Q: Which surface does this nanobody cover on its target, the extracellular domain of a peptidase M41 FtsH protein from Chamaesiphon polymorphus?

The target is MTIVTIASACDTTFFQKSDSVTNTLAYPEFIAKVKQKQIEKAGISADRTQALVEAKDGKKTIVKLSPDDSQLINILTENAVDIYVIPVRNFNK

The starting nanobody is DVQLQASGGGSVQAGGSLRLSCVASQNIFSIGAAGWYRQVPGSQRERVALIVFDKAVYAGSVEGRFTISRDNAKNSIYLQMNNLKPEDSAVYYCRAEYEGFYWGQGTQVTVSS

Predicted structure:
Amino acid sequence: MTIVTIASACDTTFFQKSDSVTNTLAYPEFIAKVKQKQIEKAGISADRTQALVEAKDGKKTIVKLSPDDSQLINILTENAVDIYVIPVRNFNK
Amino acid sequence: DVQLQASGGGSVQAGGSLRLSCVASQNIFSIGAAGWYRQVPGSQRERVALIVFDKAVYAGSVEGRFTISRDNAKNSIYLQMNNLKPEDSAVYYCRAEYEGFYWGQGTQVTVSS
């Protein structure tokens, strides 16, 4: 009698991997989600033009940033968002 | 891998000053964000100060008393702590924030009344 233990972790088959591009989020909606404490982390591009934003549920989006974004860092820190810097190349496809 | 080493803690009377230092093993502070955090036993670690690009941000409880700074030639960040209060007593940690999060070990700050 052969007992086969199946340790398959193919849970990634539940989503469409062809959408490797994270959805974009408009800046006003992003700020609203930050103030609602729905955002965990924000990776700001080194040139300050974009952010890779991770929600508390793990969903990742891209937000285009305004050039005169003087209050963004304050808003993020006031709402417990972890901020880090990432290279611009991580936003290219 | 990036290594961070924090130092400069100690004991001081209320109203006194201390300067914390954090040295990175690689040139990471010039290209990333960095911060100081503190933790009192039984509480969560809280952000005290953050420097990102050329902007510094502080927790409200320390604003006007603490200053974060960066010396890229020495791969270092600093926390100047002035007008210290007993509630500033904690273990202080530095963190580098580029493509991830890297923690230093803690340095104890004790402020007596």

A: It covers a patch of strands bearing the target's Ile44, Asp82, Tyr84 and Val85, a helix bearing Ile73 and Thr77, and loop residues including Arg48 and Pro87. The nanobody meets them mainly with its CDR2 and CDR3 loops, and is numbered sequentially along its chain rather than by an antibody scheme. Every structure and change in binding described here is computed, not measured. Each candidate is one edit away from the reference, the best design so far, and replaces it only if predicted to bind better.

Q: What does Leu50Ile do in the binder's CDR2?

A: Predicted binding stays about the same, so Leu50 remains. The leucine only grazes the target's Thr77 and Ile83, while isoleucine rests against Thr77. These greasy side chains are the same size, and moving the branch point seems to matter little.

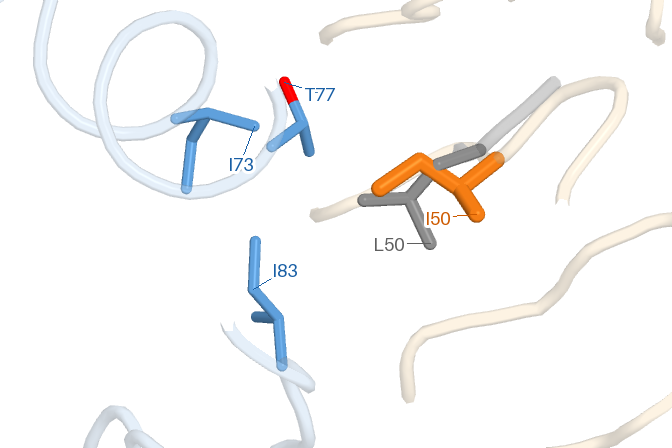
Leu50Ile near the target's Ile73, Thr77 and Ile83, with the old side chain gray, the new one orange and target residues blue. Here and below, any dashes link polar atoms that lie close in one sampled model; a bond that most other predictions lack is treated as absent in the text.

Q: And Tyr98His, in CDR3?

A: That is a predicted loss. The binder's tyrosine lies against the target's Val85 and Pro87, whereas the histidine candidate cannot be placed reliably on the target. A smaller, more polar ring is probably a poorer cover for those two nonpolar residues.

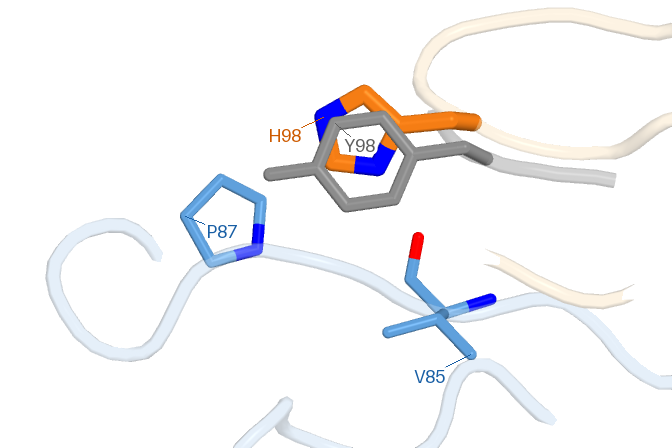
Tyr98His laid onto the reference's pose, with the target's Val85 and Pro87.

Q: How does Phe53Ile fare in CDR2?

A: It is predicted to impair binding severely. The binder's phenylalanine nestles against the target's Ile44, Arg48 and Val85, and with isoleucine no dependable binding arrangement emerges. Both are hydrophobic, so the site may favor the reach and flat shape of the phenyl ring.

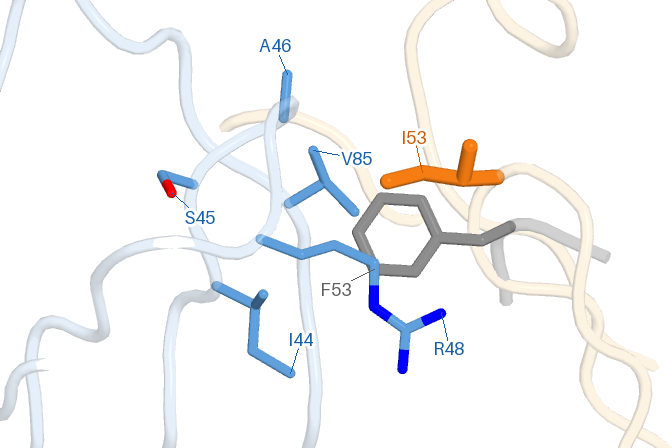
Phe53Ile among the target's Ile44, Ser45, Ala46, Arg48 and Val85.

Q: What about Glu99Met, in CDR3?

A: This brings a predicted gain, and the candidate becomes the reference. The binder's glutamate touches the target's Pro87 and forms a salt bridge with Arg89. Methionine gives up the bridge but lies along both Ile86 and Pro87, and the backbone hydrogen bond to the target's Val85 survives. In this setting, the added nonpolar contact may outweigh a charge pair that has to compete with water.

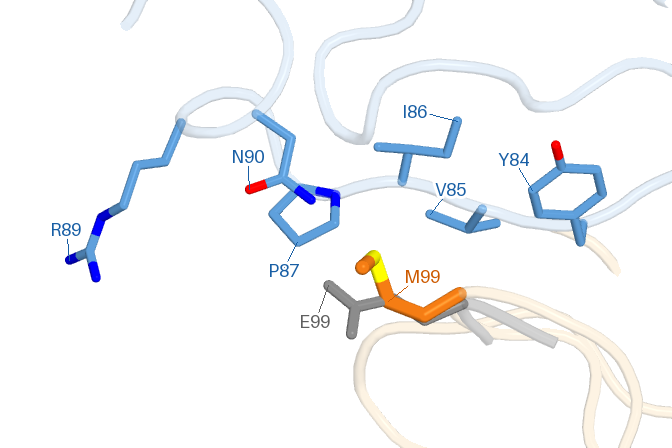
Glu99Met beside the target's Tyr84, Val85, Ile86, Pro87, Arg89 and Asn90.

Q: What happens with Tyr98Ala?

A: The result is a large predicted loss. The ring that covers the target's Val85 and Pro87 shrinks to a methyl group, and the binder's placement becomes uncertain. Alanine is presumably too short to span the pair.

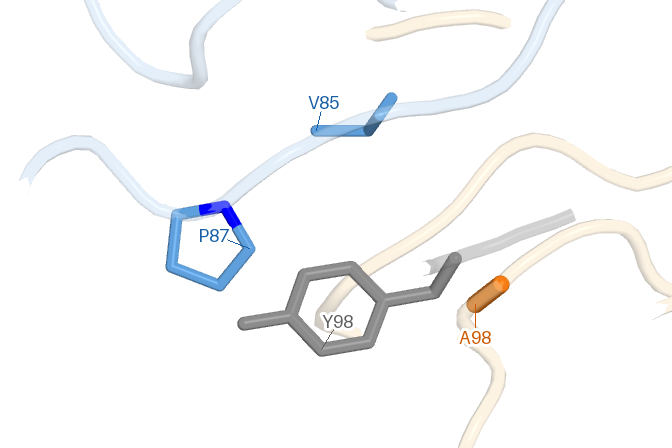
Tyr98Ala with the target's Val85 and Pro87.

Q: And Tyr98Leu at the same position?

A: Leucine is predicted to impair binding too, though less than alanine. It still reaches the target's Val85 and Pro87, so the list of partners does not explain the drop. A broad aromatic face may fit them better than a branched chain, especially against a proline ring. Tyr98 stays.

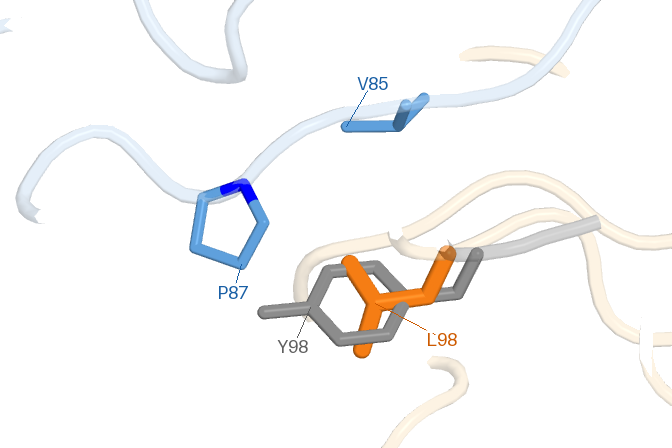
Tyr98Leu against the target's Val85 and Pro87.

Q: How does the binder take Phe53Tyr?

A: With a large predicted loss. In the reference, phenylalanine is surrounded by the target's Ile44, Ala46, Arg48 and Val85, but the tyrosine candidate has no trustworthy pose. The only addition is a hydroxyl at the ring's tip, which may lack room or a hydrogen-bonding partner there.

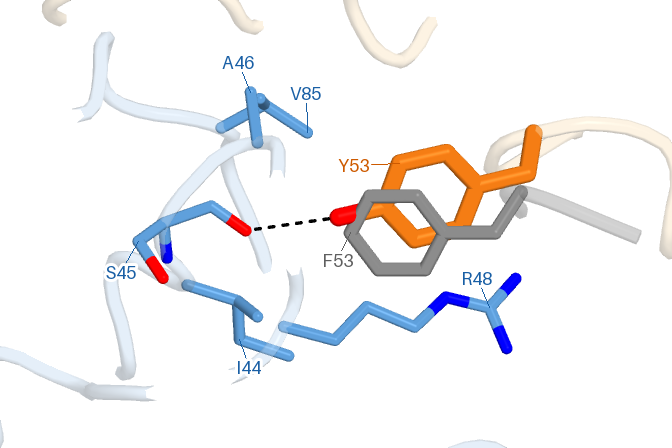
Phe53Tyr with the target's Ile44, Ser45, Ala46, Arg48 and Val85.

Q: What does Phe101Lys do, farther along CDR3?

A: It is predicted to impair binding sharply. The binder's phenylalanine sits over the target's Asp82, Ile83 and Tyr84, and with lysine the arrangement of the complex is left in doubt. Although Asp82 might seem a natural partner, the new positive charge could be unwelcome near the target's Lys41 and the binder's own Arg95.

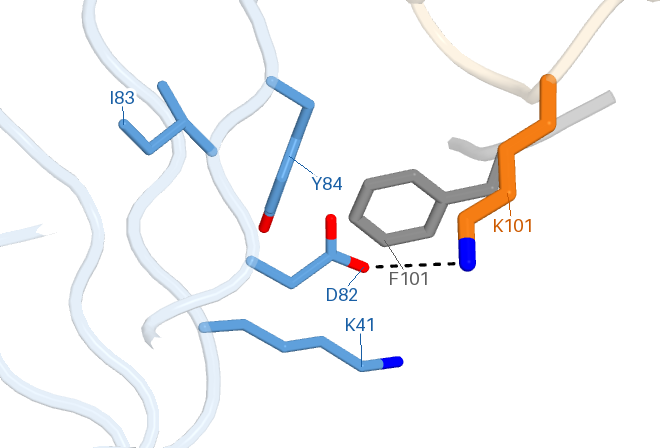
Phe101Lys near the target's Lys41, Asp82, Ile83 and Tyr84.

Q: And Gly100Ile, next door?

A: It is predicted to improve binding, so Ile100 joins Met99 in the reference. The glycine only brushes the target's Tyr84, and isoleucine makes no lasting contact with the target, so the contacts do not account for the gain. One possibility is that replacing a flexible glycine steadies CDR3.

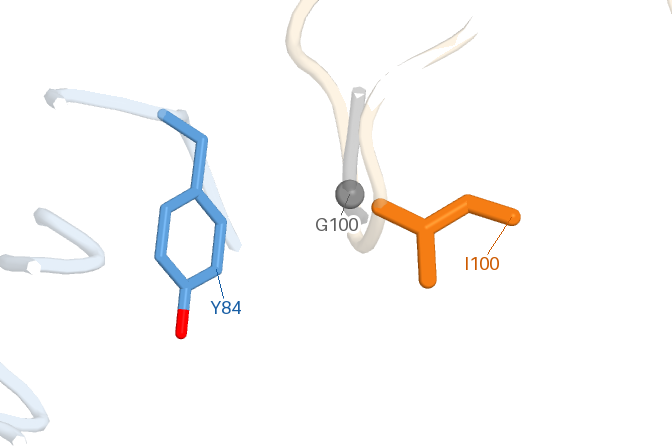
Gly100Ile with the target's Tyr84.

Q: What comes of Glu97Gly, in the same loop?

A: A predicted gain, which is carried forward with the other two. Glycine gives up the glutamate's contact with the target's Tyr84 but keeps the backbone hydrogen bond to Val85. Elsewhere, the binder's framework residue Arg47 gains packing and a hydrogen bond to the backbone of the target's Thr77, and the binder's Met99 reaches the target's Asn90, while Phe101 leaves the target's Lys41. Removing a charged side chain may let the binder settle more comfortably against the strand.

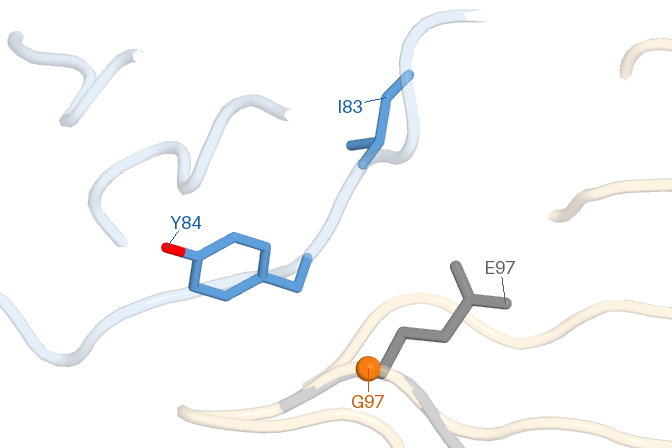
Glu97Gly beside the target's Ile83 and Tyr84.

Q: How does Lys55Arg compare, back in CDR2?

A: Predicted binding is essentially unchanged, and Lys55 stays. Both side chains lean on the target's Ile73, but lysine hydrogen-bonds to the backbone of Ser70 and arginine to Asn74. The binder's Arg47 also loses its hold on the target's Thr77. These exchanges appear to roughly cancel.

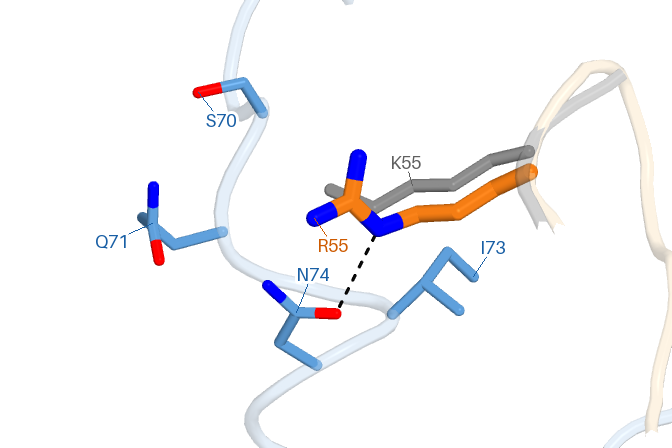
Lys55Arg near the target's Ser70, Gln71, Ile73 and Asn74.

Q: What about Arg95Glu, at the base of CDR3?

A: A large loss is predicted. The binder's arginine forms a salt bridge with the target's Asp82, while glutamate finds no stable partner on the target. The hydrogen bond from the binder's Arg47 to the target's Thr77 disappears as well. Reversing the charge probably turns attraction to Asp82 into repulsion.

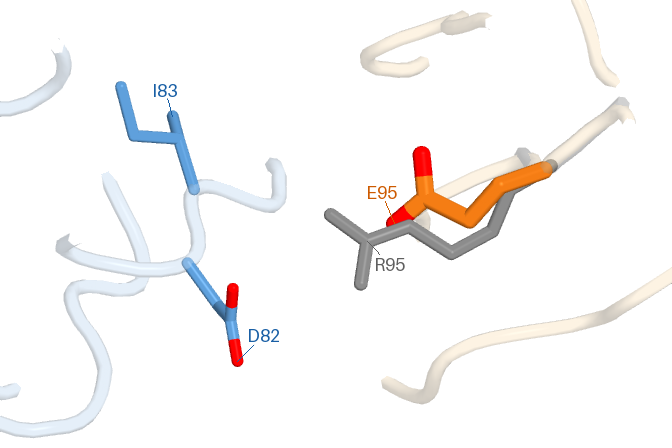
Arg95Glu with the target's Asp82 and Ile83.

Q: What does Phe53Asp do?

A: It gives a predicted loss, though a smaller one than isoleucine or tyrosine gives against its own reference. Aspartate forms a salt bridge with the target's Arg48 but abandons the ring's packing against Ile44, Ala46 and Val85. The binder's Arg47 and Val52 also let go of the target's Thr77 and Ile73, respectively. The charge pair seems to compensate only in part.

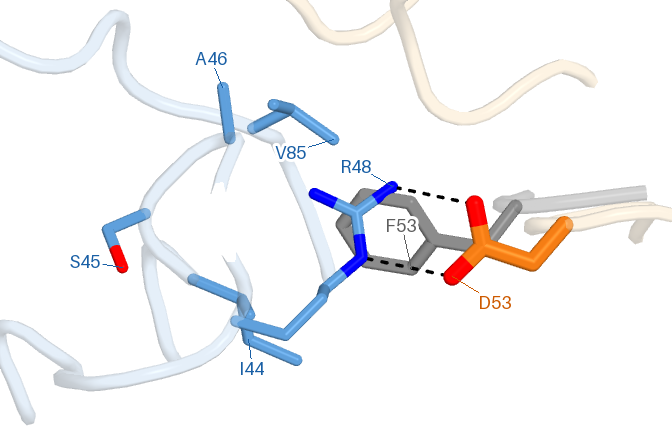
Phe53Asp among the target's Ile44, Ser45, Ala46, Arg48 and Val85.

Q: And Ile31Lys, in CDR1?

A: The prediction is neutral, so Ile31 remains. Either side chain makes only glancing contact with the target's Val85. The position probably lies far enough out for a charge to stay in water.

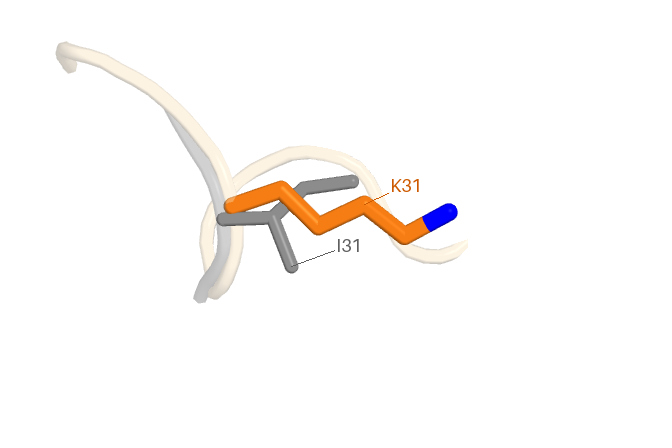
Ile31Lys, with no target residue close enough to be drawn.

Q: How does its neighbor respond to Gly32Gln?

A: That edit is predicted to impair binding. Glutamine presses on the target's Val85, which glycine hardly reaches. The binder's Ala33, Val52 and Asp54 gain contacts with the target's Tyr84, Ile83 and Arg48, respectively, the last a salt bridge. However, the binder's Tyr98 comes off Val85, and displacing that ring may cost more than the additions are worth.

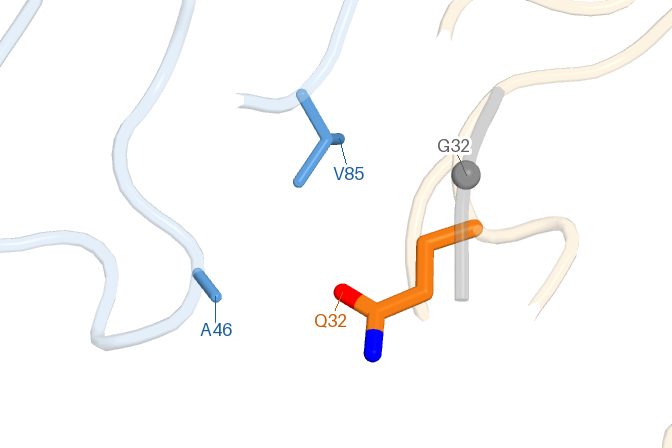
Gly32Gln near the target's Ala46 and Val85.

Q: What if Met99Glu restores the starting residue?

A: No appreciable change is predicted, and Met99 stays. Glutamate regains the salt bridge with the target's Arg89 and drops methionine's contact with Asn90, while both touch Pro87 and keep the backbone bond to Val85. Methionine's earlier advantage thus seems to depend on context, since the binder's positions 97 and 100 have changed in the meantime.

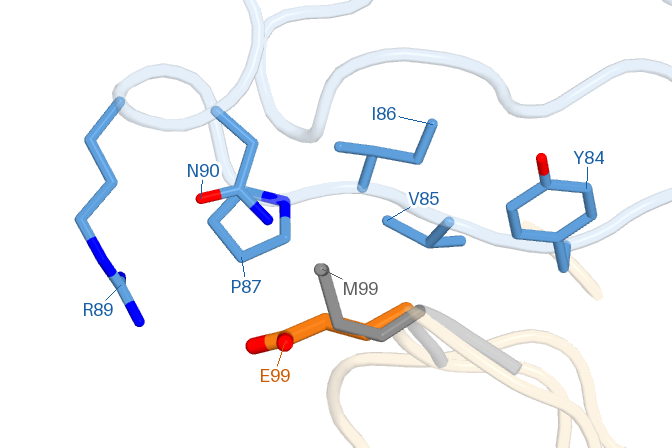
Met99Glu beside the target's Tyr84, Val85, Ile86, Pro87, Arg89 and Asn90.

Q: What is the effect of Phe101Ser?

A: Predicted binding holds about level, so Phe101 is retained. Serine trades the ring's packing for a hydrogen bond to the target's Tyr84, and the binder shifts. Its Arg95 exchanges the salt bridge with the target's Asp82 for a hydrogen bond to the backbone of Ile83. The binder's Ala33 also reaches that Ile83, its Lys55 bonds to the target's Asn74, and its Met99 leaves the target's Asn90. The ring appears dispensable, which suggests that lysine's penalty here comes from its charge or length.

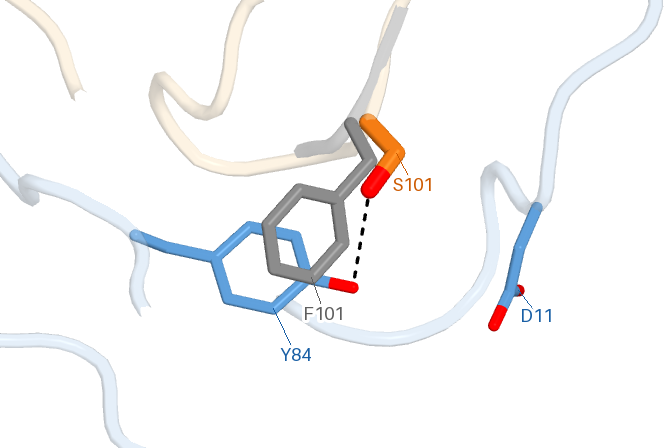
Phe101Ser with the reference binder laid onto the new pose, showing the target's Asp11 and Tyr84.

Q: And Val52Tyr, in CDR2?

A: The predicted loss is large. Valine touches just the target's Ile73, whereas tyrosine extends to Ile44, Ile83 and Val85 as well. In doing so, it appears to crowd out the binder's Phe53, which loses Ile44 and Val85. As with Gly32Gln, new contacts seem a poor trade for dislodging a well-placed ring.

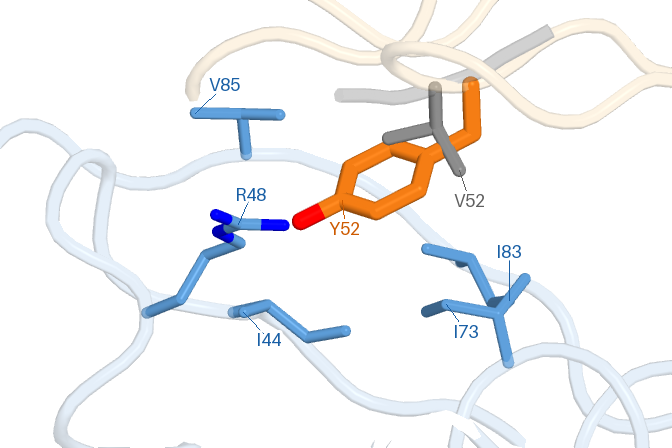
Val52Tyr among the target's Ile44, Arg48, Ile73, Ile83 and Val85.

Q: Which design comes out best overall?

A: The one combining Glu97Gly, Glu99Met and Gly100Ile, all in CDR3. It shows a large predicted gain over the start, and its interface is modelled with confidence.

Its sequence is DVQLQASGGGSVQAGGSLRLSCVASQNIFSIGAAGWYRQVPGSQRERVALIVFDKAVYAGSVEGRFTISRDNAKNSIYLQMNNLKPEDSAVYYCRAGYMIFYWGQGTQVTVSS

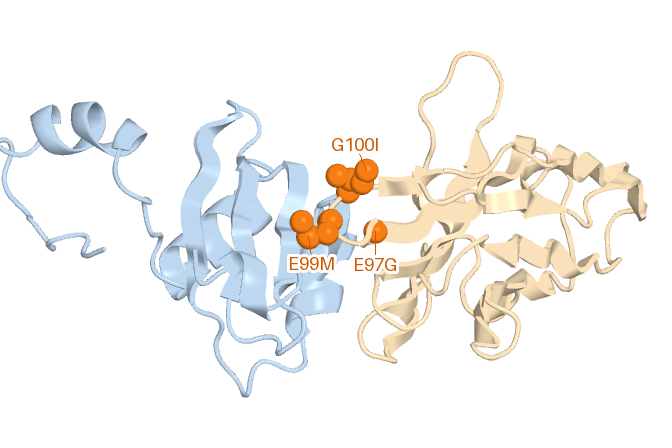
The whole final complex, with the target pale blue, the binder pale orange and the side chains that differ from the start as orange spheres.

Q: So what does this target want from a binder?

A: The predictions favor two aromatic anchors on the binder: Phe53 against the target's Ile44, Ala46, Arg48 and Val85, and Tyr98 over its Val85 and Pro87. Every replacement tried for either is a predicted loss. They also favor a positive residue at binder position 95 facing the target's Asp82, which the binder's Arg47 pairs with too in the final model. Along the target's helix, the binder's compact Val52 and long, basic Lys55 cover Ile73, while its Arg47 and Val57 cover Thr77.

In CDR3, positions 97 and 99 hold the target's Val85 through backbone hydrogen bonds. Glycine is favored over glutamate at 97 and isoleucine over glycine at 100, while methionine and glutamate both suit 99 in the final setting. Binder positions 31, 50 and 55 tolerate the edits tried, and 101 accepts serine with a shift in pose.

The predictions argue against a negative charge at binder position 95, lysine at 101, and added bulk at 32 or 52 that pushes either aromatic anchor off the target's Val85.